Designing a nanobody against a Flavivirga aquatica sorting domain protein

The target was the secretion system C-terminal sorting domain-containing protein from Flavivirga aquatica.

Target sequence: MPNPVSNVGNLIIDASVNENQKITYAFYTMQGNITGPLKELNINKGCNQIIVDLASHSNFLSNTMYVLIVNGNGWTKSIQIVTNN

Starting nanobody, numbered sequentially along the chain: QVQLQESGGGLVQAGDSLRLSCAASGRTSSIIIMGWFRQAPGKEREFVAGISWSSGSTHYADFVKGRFTISRDNVKNTVYLQMNSLKPEDTAVYYCAALAVDPSGSPTELYDYWGQGTQVTVSS

Here is the predicted structure of the unmutated complex.
Amino acid sequence: MPNPVSNVGNLIIDASVNENQKITYAFYTMQGNITGPLKELNINKGCNQIIVDLASHSNFLSNTMYVLIVNGNGWTKSIQIVTNN
Amino acid sequence: QVQLQESGGGLVQAGDSLRLSCAASGRTSSIIIMGWFRQAPGKEREFVAGISWSSGSTHYADFVKGRFTISRDNVKNTVYLQMNSLKPEDTAVYYCAALAVDPSGSPTELYDYWGQGTQVTVSS
């Protein structure tokens, strides 16, 4: 189910992991192209809130589906978003 | 791992219709998005259409202009591309592609799994 978001503000991703690890995330168009930067961060074992700043992704088109991919050690999470405005 | 097998390509005349199929096998419960791309000789591969596996939301390249329709059958793990009003400019190898939950994915491309392609040739 796509999540409606504005082009401003934060997206919060909850992740529980078994070990300290480096994760990456990036947004993609449905065409498959990365849009905006690939981000890397370290997270600790246990529960984490990953804050994704949507304003740093300048060129989101309105009313458009994007896919956020988060990769960690042995897991991948995808979040489908639909922009408003 | 996901394997993709396209079928349904062939030689047709301008104005004809053709339906492509892409059957997915392997870890198909992990599929999130499927799409169709095409590559004509001497050109870069370009997106044609995509479909969200969970929601059924569809997305099309501008050049499609309502002529092509993507659809899915989650029971058969198959995606279809119905191509109507074909033009010689649609001549290309058509590839099926999938995003699936897989830790080996590429950070620069969304679609991790690709079929071998099926040739569509539209004569005038």

None of these binders was made or tested, so every structure and binding effect is a prediction.

The first variant carried S52G, S106P, L110A and Y111K. The binder's Ser52 and Tyr111 had hydrogen-bonded to target Gln80 and the Met30 backbone, respectively, while Ser106 grazed target Tyr28 and Leu110 lay against Tyr28, Gly32, Val67 and Ile69. This binder was predicted to engage the target less tightly than its parent, the starting design. It had no reliable pose to explain why.

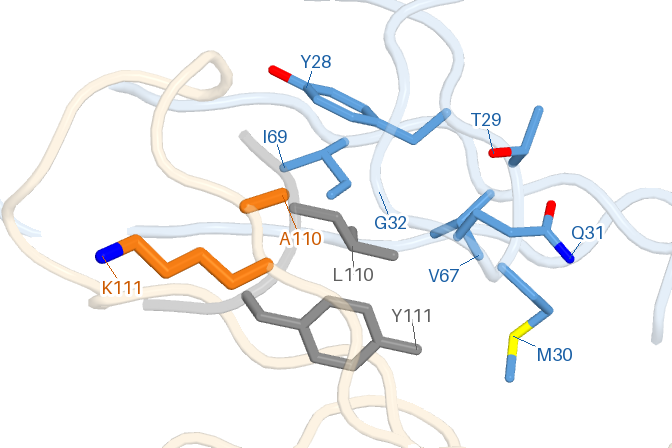
L110A and Y111K near target Tyr28, Met30 and Gly32, with old side chains gray, new ones orange and target residues blue. Throughout, dashed lines are the polar contacts of just the one model drawn; the description keeps to bonds found in a majority of the models.

Next came L99W and V101L in CDR3, where Leu99 had touched target Ile69 and Val101 had brushed Thr76. Once these were introduced, the nanobody became a far tighter predicted binder, and the new parent. The pose shifted, with Trp99 covering target Tyr28, Met30, Gly32, Val67 and Ile69, and Leu101 meeting Ser78. The broad indole probably filled this largely hydrophobic patch better, though the replacements were not tried separately.

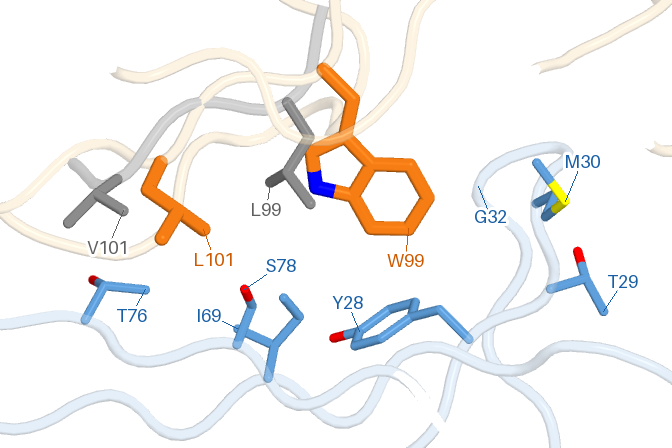
L99W and V101L near target Tyr28, Met30, Ile69 and Ser78.

G50S, S57L, P103Y and G105Y followed. The binder's Gly50 had grazed target Met30, Ser57 had touched Met65, Pro103 had shared a backbone hydrogen bond with Trp75, and Gly105 had skimmed Asn71 and Thr76. Predicted affinity improved, and this variant became the parent. Ser50 bonded to the target's Met30 backbone, Leu57 reached Pro2 as well as Met65, and Tyr105 bonded to Tyr28 while resting on Ile69 and Asn71. These gains plausibly outweighed Tyr103's lack of steady contact.

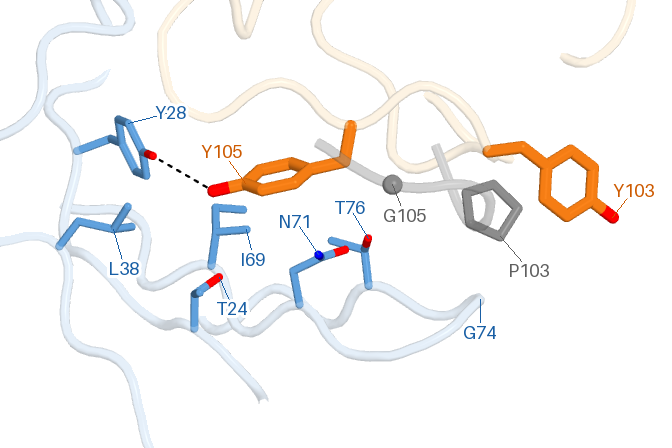
G105Y and P103Y near target Tyr28, Ile69, Asn71 and Gly74.

Another variant combined S50V, H59W, L110M and Y111D. The parent's Ser50, His59 and Tyr111 had converged on target Met30, with Leu110 against Tyr28. This binder was predicted to engage the target far less tightly. Its placement was uncertain, but losing both hydroxyls that bonded to the Met30 backbone may have mattered.

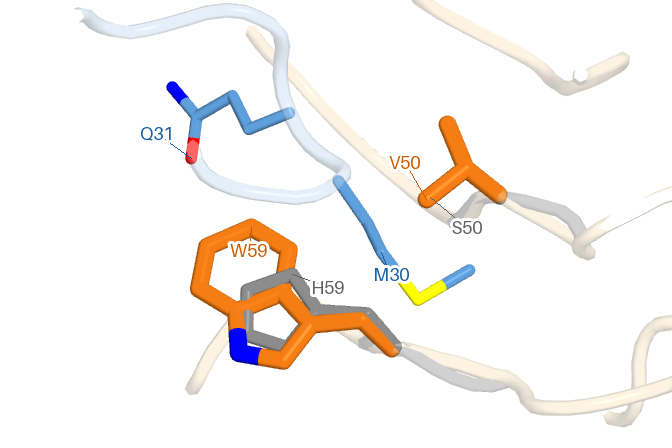
H59W and S50V, laid onto the parent's pose, near target Met30 and Gln31.

L57S, W99L, Y105L and D112N altered the binder's contacts with target Pro2 and Met65, the hydrophobic patch, and Asn71; Asp112 had no steady partner. With these introduced, it became a much weaker binder in the prediction. Ser57 and Leu99 scarcely reached the target, and Leu105 met target Thr76. The binder's Leu110 moved onto the patch, apparently without making up for the indole.

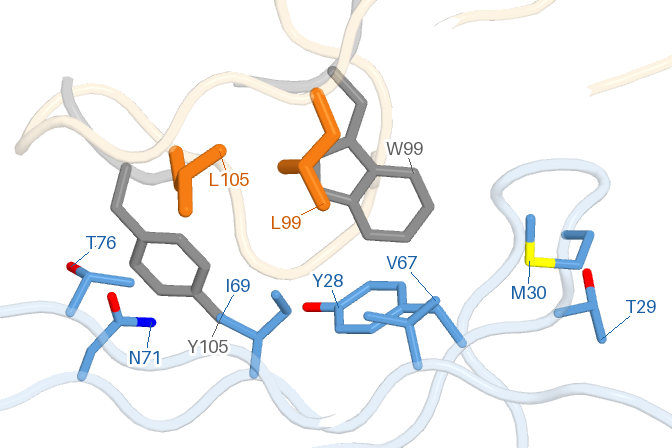
W99L and Y105L near target Tyr28, Val67, Ile69 and Thr76.

Then came I33V, L57V, H59Y and Y105L. The parent's Ile33 and His59 had touched target Met30, Leu57 had covered Pro2 and Met65, and Tyr105 had bonded to Tyr28. Computed affinity declined. Tyr59 added target Gln31, but the three smaller side chains all gave up contacts, suggesting a looser fit.

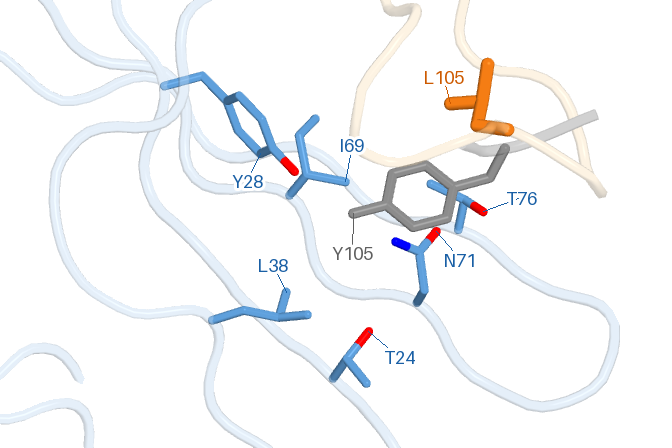
Y105L near target Tyr28, Ile69, Asn71 and Thr76.

Before S50V, S54H, S55Q and Y105D, the binder's Ser50 and Tyr105 had bonded to target Met30 and Tyr28, Ser54 had grazed Gln80, and Ser55 had touched Pro2. The variant was expected to hold the target far less tightly than the parent. Gln55 took over Ser52's bond to target Gln80, Val50 touched Met30 without bonding, and His54 and Asp105 made little or no contact. The lost hydrogen bonds may have contributed.

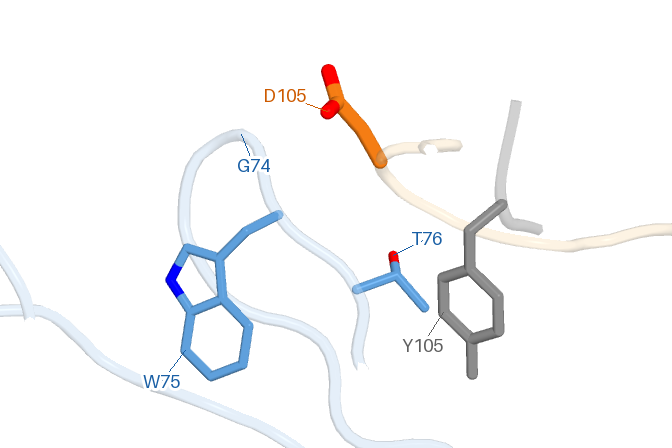
Y105D, with the parent laid onto the new pose, near target Gly74, Trp75 and Thr76.

I33F, S52N, L57H and Y105F changed side chains that had met target Met30, Gln80, Met65 and Tyr28, respectively. Once they were in place, the nanobody became a far weaker predicted binder. No dependable pose emerged, leaving the cause open.

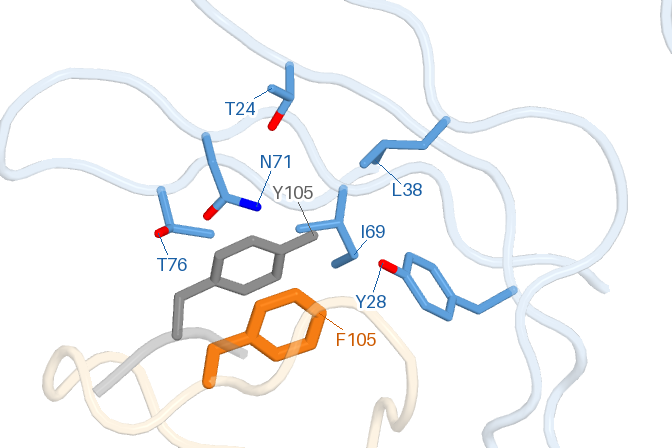
Y105F near target Tyr28, Ile69 and Asn71.

I32A was paired with Y111F. The binder's Ile32 had made only glancing contacts, while Tyr111 had bonded to the target's Met30 backbone and leaned on Gln31. Predicted affinity declined sharply. Phe111 hardly touched the target, and the unchanged Tyr105 lost its contacts too. Phenylalanine lacks tyrosine's hydroxyl, so that group may have anchored CDR3, although I32A could share the blame.

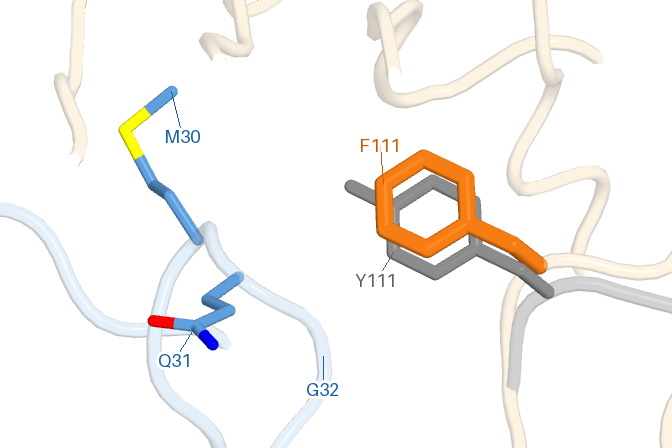
Y111F near target Met30, Gln31 and Gly32.

S52A and Y111D replaced the binder's hydrogen-bond partners for target Gln80 and Met30. This binder was predicted to engage far less tightly than the parent. It could not be placed with confidence, but alanine has no hydroxyl, and aspartate probably could not match tyrosine's reach.

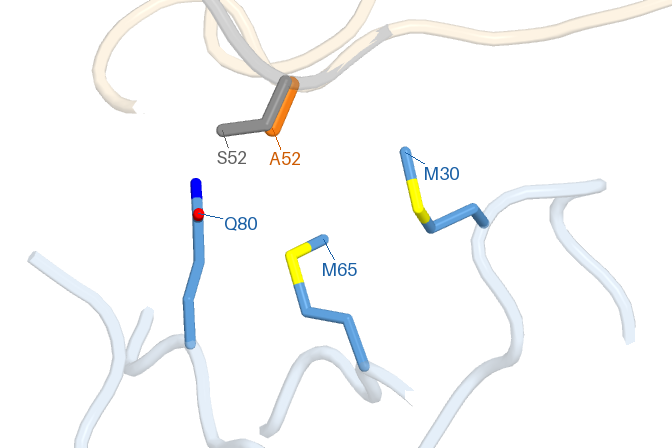
S52A, laid onto the parent's pose, near target Met30, Met65 and Gln80.

The next variant carried S52Y, L101N, D102H and P107W. The parent's Ser52 had bonded to target Gln80, Leu101 had rested on Lys77 and Ser78, and Pro107's backbone had bonded to Tyr28; Asp102 had no steady contact. With these replacements, it became a much weaker binder in the model. Tyr52 formed hydrogen bonds to target Ser78, but the pose shifted and Trp99 lost Tyr28, Met30 and Gly32. The added bulk may have pulled the indole off its patch.

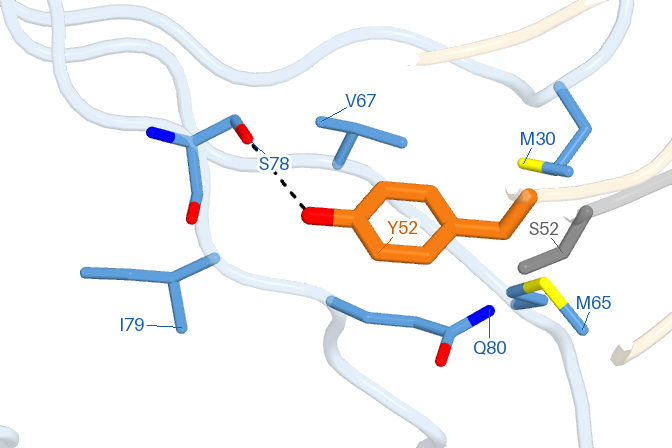
S52Y near target Val67, Ser78 and Gln80.

I32V, S52G, P107N and Y111W changed the binder's lightly engaged Ile32 and the residues bonded to target Gln80, Tyr28 and Met30. Modelled affinity fell steeply. Without a trustworthy pose, the contacts offered no explanation.

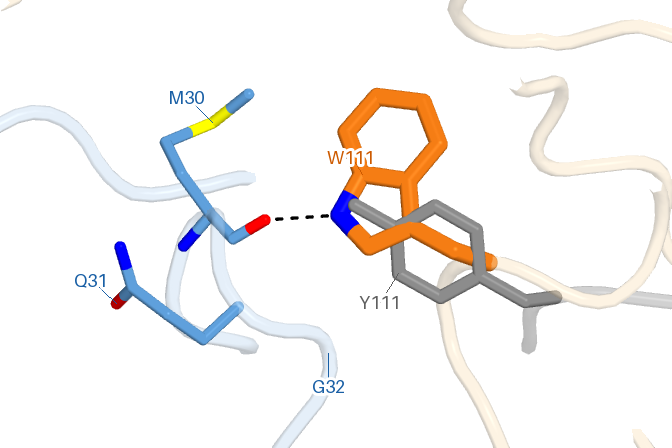
Y111W near target Met30, Gln31 and Gly32.

Y105K and L110V replaced two binder residues that had contacted target Tyr28, with Tyr105 also lying on Ile69 and Asn71. This binder was predicted to engage about as tightly as the parent, which was kept. Lys105 had no steady contact, Val110 touched target Tyr28 and Gly32, and Leu101 gained Thr76. Tyr105 therefore seemed dispensable here, perhaps because the new packing compensated.

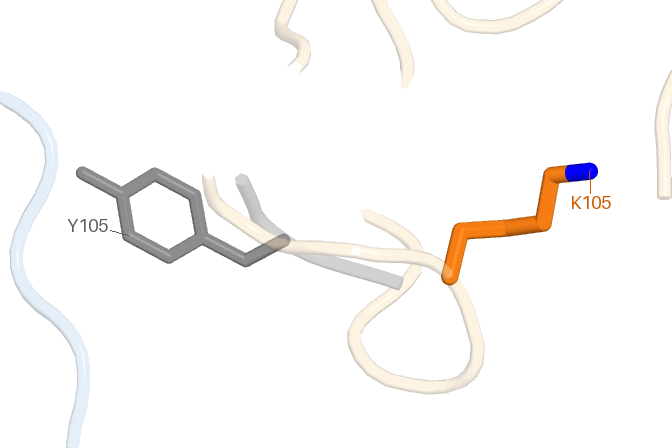
Y105K, with the parent laid onto the new pose and no target residue close enough to draw.

I32T, T58V, Y105F and L110E came together. The binder's Ile32 and Thr58 had only brushed the target, while Tyr105 and Leu110 had met its Tyr28. Once these were introduced, the nanobody became a far weaker predicted binder. The pose was unresolved, though a charged Glu110 beside the hydrophobic patch was one plausible cost.

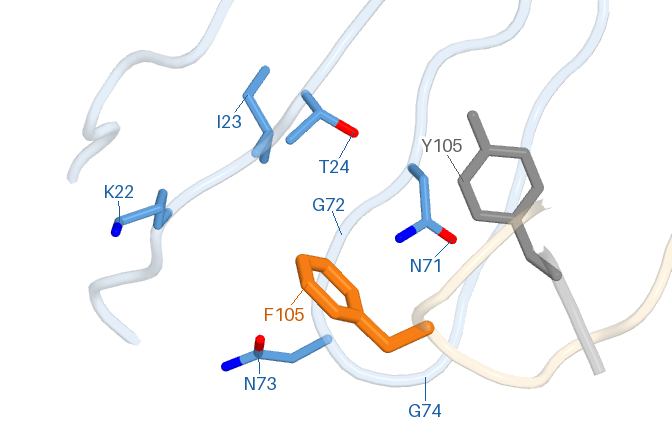
Y105F, laid onto the parent's pose, near target Thr24, Asn71 and Gly74.

W99L and Y111L put leucines where the binder's rings had covered the hydrophobic patch and bonded to target Met30. Predicted affinity declined greatly. There was no convincing pose, but leucine offers neither the indole's breadth nor a hydroxyl, which may explain the loss.

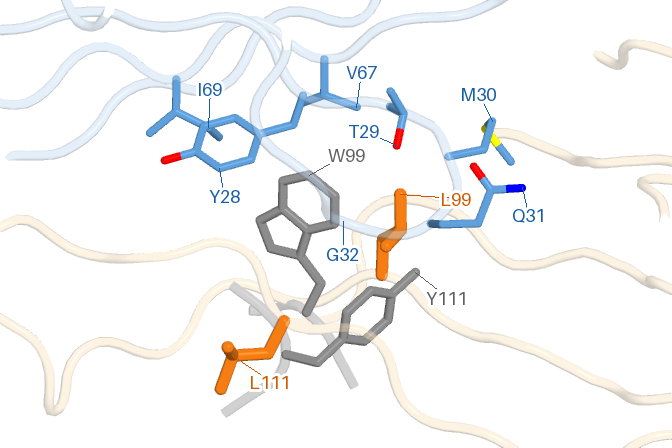
W99L and Y111L near target Tyr28, Met30, Gln31 and Ile69.

Before L57G, Y105F, P107A and Y111L, the binder's Leu57 had touched target Pro2 and Met65, Tyr105 and Pro107 had bonded to Tyr28, and Tyr111 to Met30. The variant was expected to engage far less tightly than the parent. Its position was unclear, though the result matched other variants lacking Tyr111.

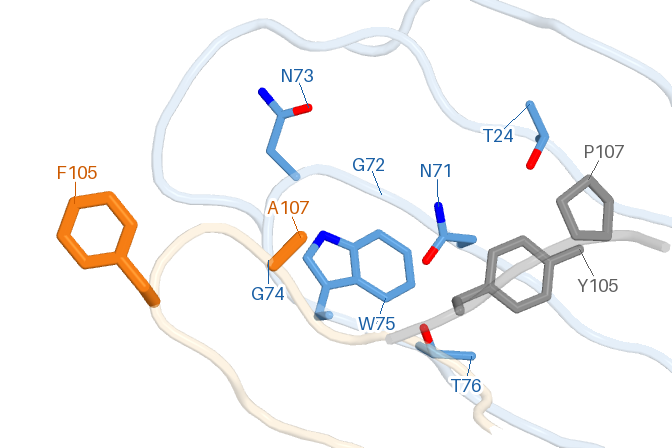
Y105F and P107A, laid onto the parent's pose, near target Thr24, Asn71 and Trp75.

S54D, W99D, L101N and Y105M changed residues that had grazed target Gln80, covered the hydrophobic patch, rested on Lys77 and Ser78, and bonded to Tyr28, respectively. With them, the nanobody became a much weaker predicted binder. Asp99 and Asn101 both bonded to target Ser78, while Asp54 and Met105 had no steady partners. The polar bonds apparently could not replace the indole's packing.

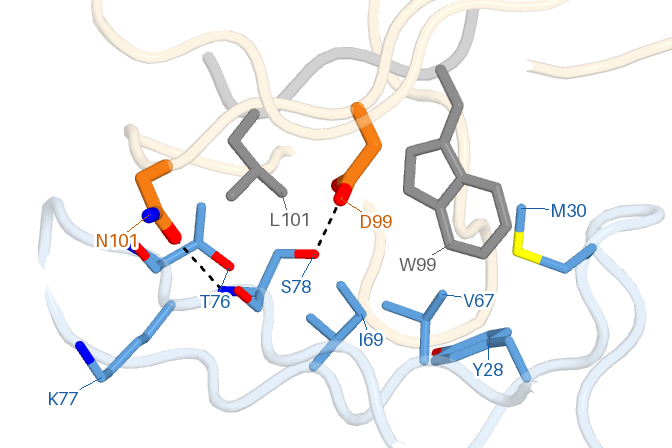
W99D and L101N near target Met30, Val67, Lys77 and Ser78.

Y105Q and P107W replaced the binder's two hydrogen-bond partners for target Tyr28. Computed affinity declined. Gln105 made no steady contact, while Trp107 kept the backbone bond and spread over target Thr24, Tyr25, Tyr28, Leu38, Ile69 and Asn71. Given that broad packing, the contacts did not readily explain the decline.

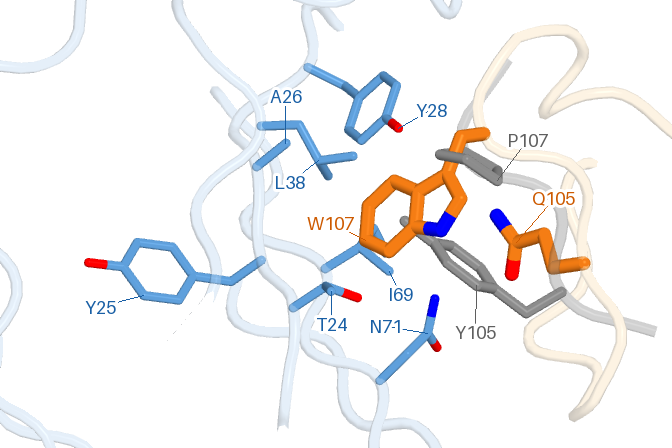
P107W and Y105Q near target Thr24, Tyr28, Leu38 and Asn71.

The best design overall was the third variant, carrying G50S, S57L, L99W, V101L, P103Y and G105Y. It was predicted to bind far better than the start, with moderate confidence in its interface.

Final sequence: QVQLQESGGGLVQAGDSLRLSCAASGRTSSIIIMGWFRQAPGKEREFVASISWSSGLTHYADFVKGRFTISRDNVKNTVYLQMNSLKPEDTAVYYCAAWALDYSYSPTELYDYWGQGTQVTVSS

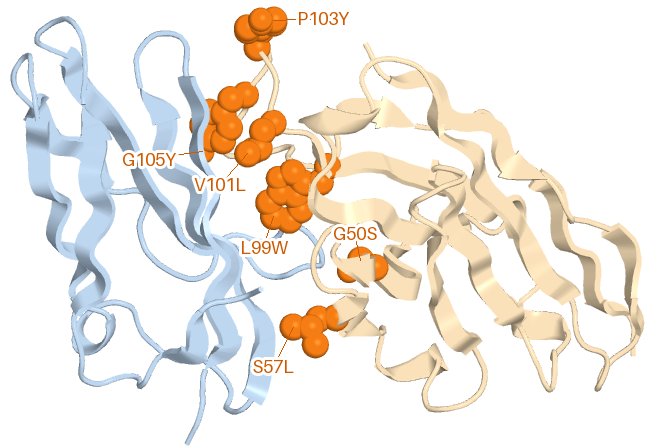
The final complex, with the target pale blue, the binder pale orange and side chains that differ from the start as orange spheres.

Because replacements always came in groups, each position's role remained an inference. The predictions favored a broad aromatic at binder position 99, with tryptophan covering target Tyr28, Met30, Gly32, Val67 and Ile69. Around it they favored hydroxyls: Tyr111 and Ser50 for the target's Met30 backbone, and a small Ser52 for Gln80. Leucine suited binder position 57, against target Pro2 and Met65, and position 101, against Lys77 and Ser78. The binder's Tyr105, Pro107 and Leu110 gathered around target Tyr28, although lysine at 105 with valine at 110 did about as well. The predictions disfavored variants that shrank or charged position 99, replaced Tyr111 or Ser52, or put a charge at 110, and new contacts elsewhere never made up for losing the tryptophan's hold on its patch.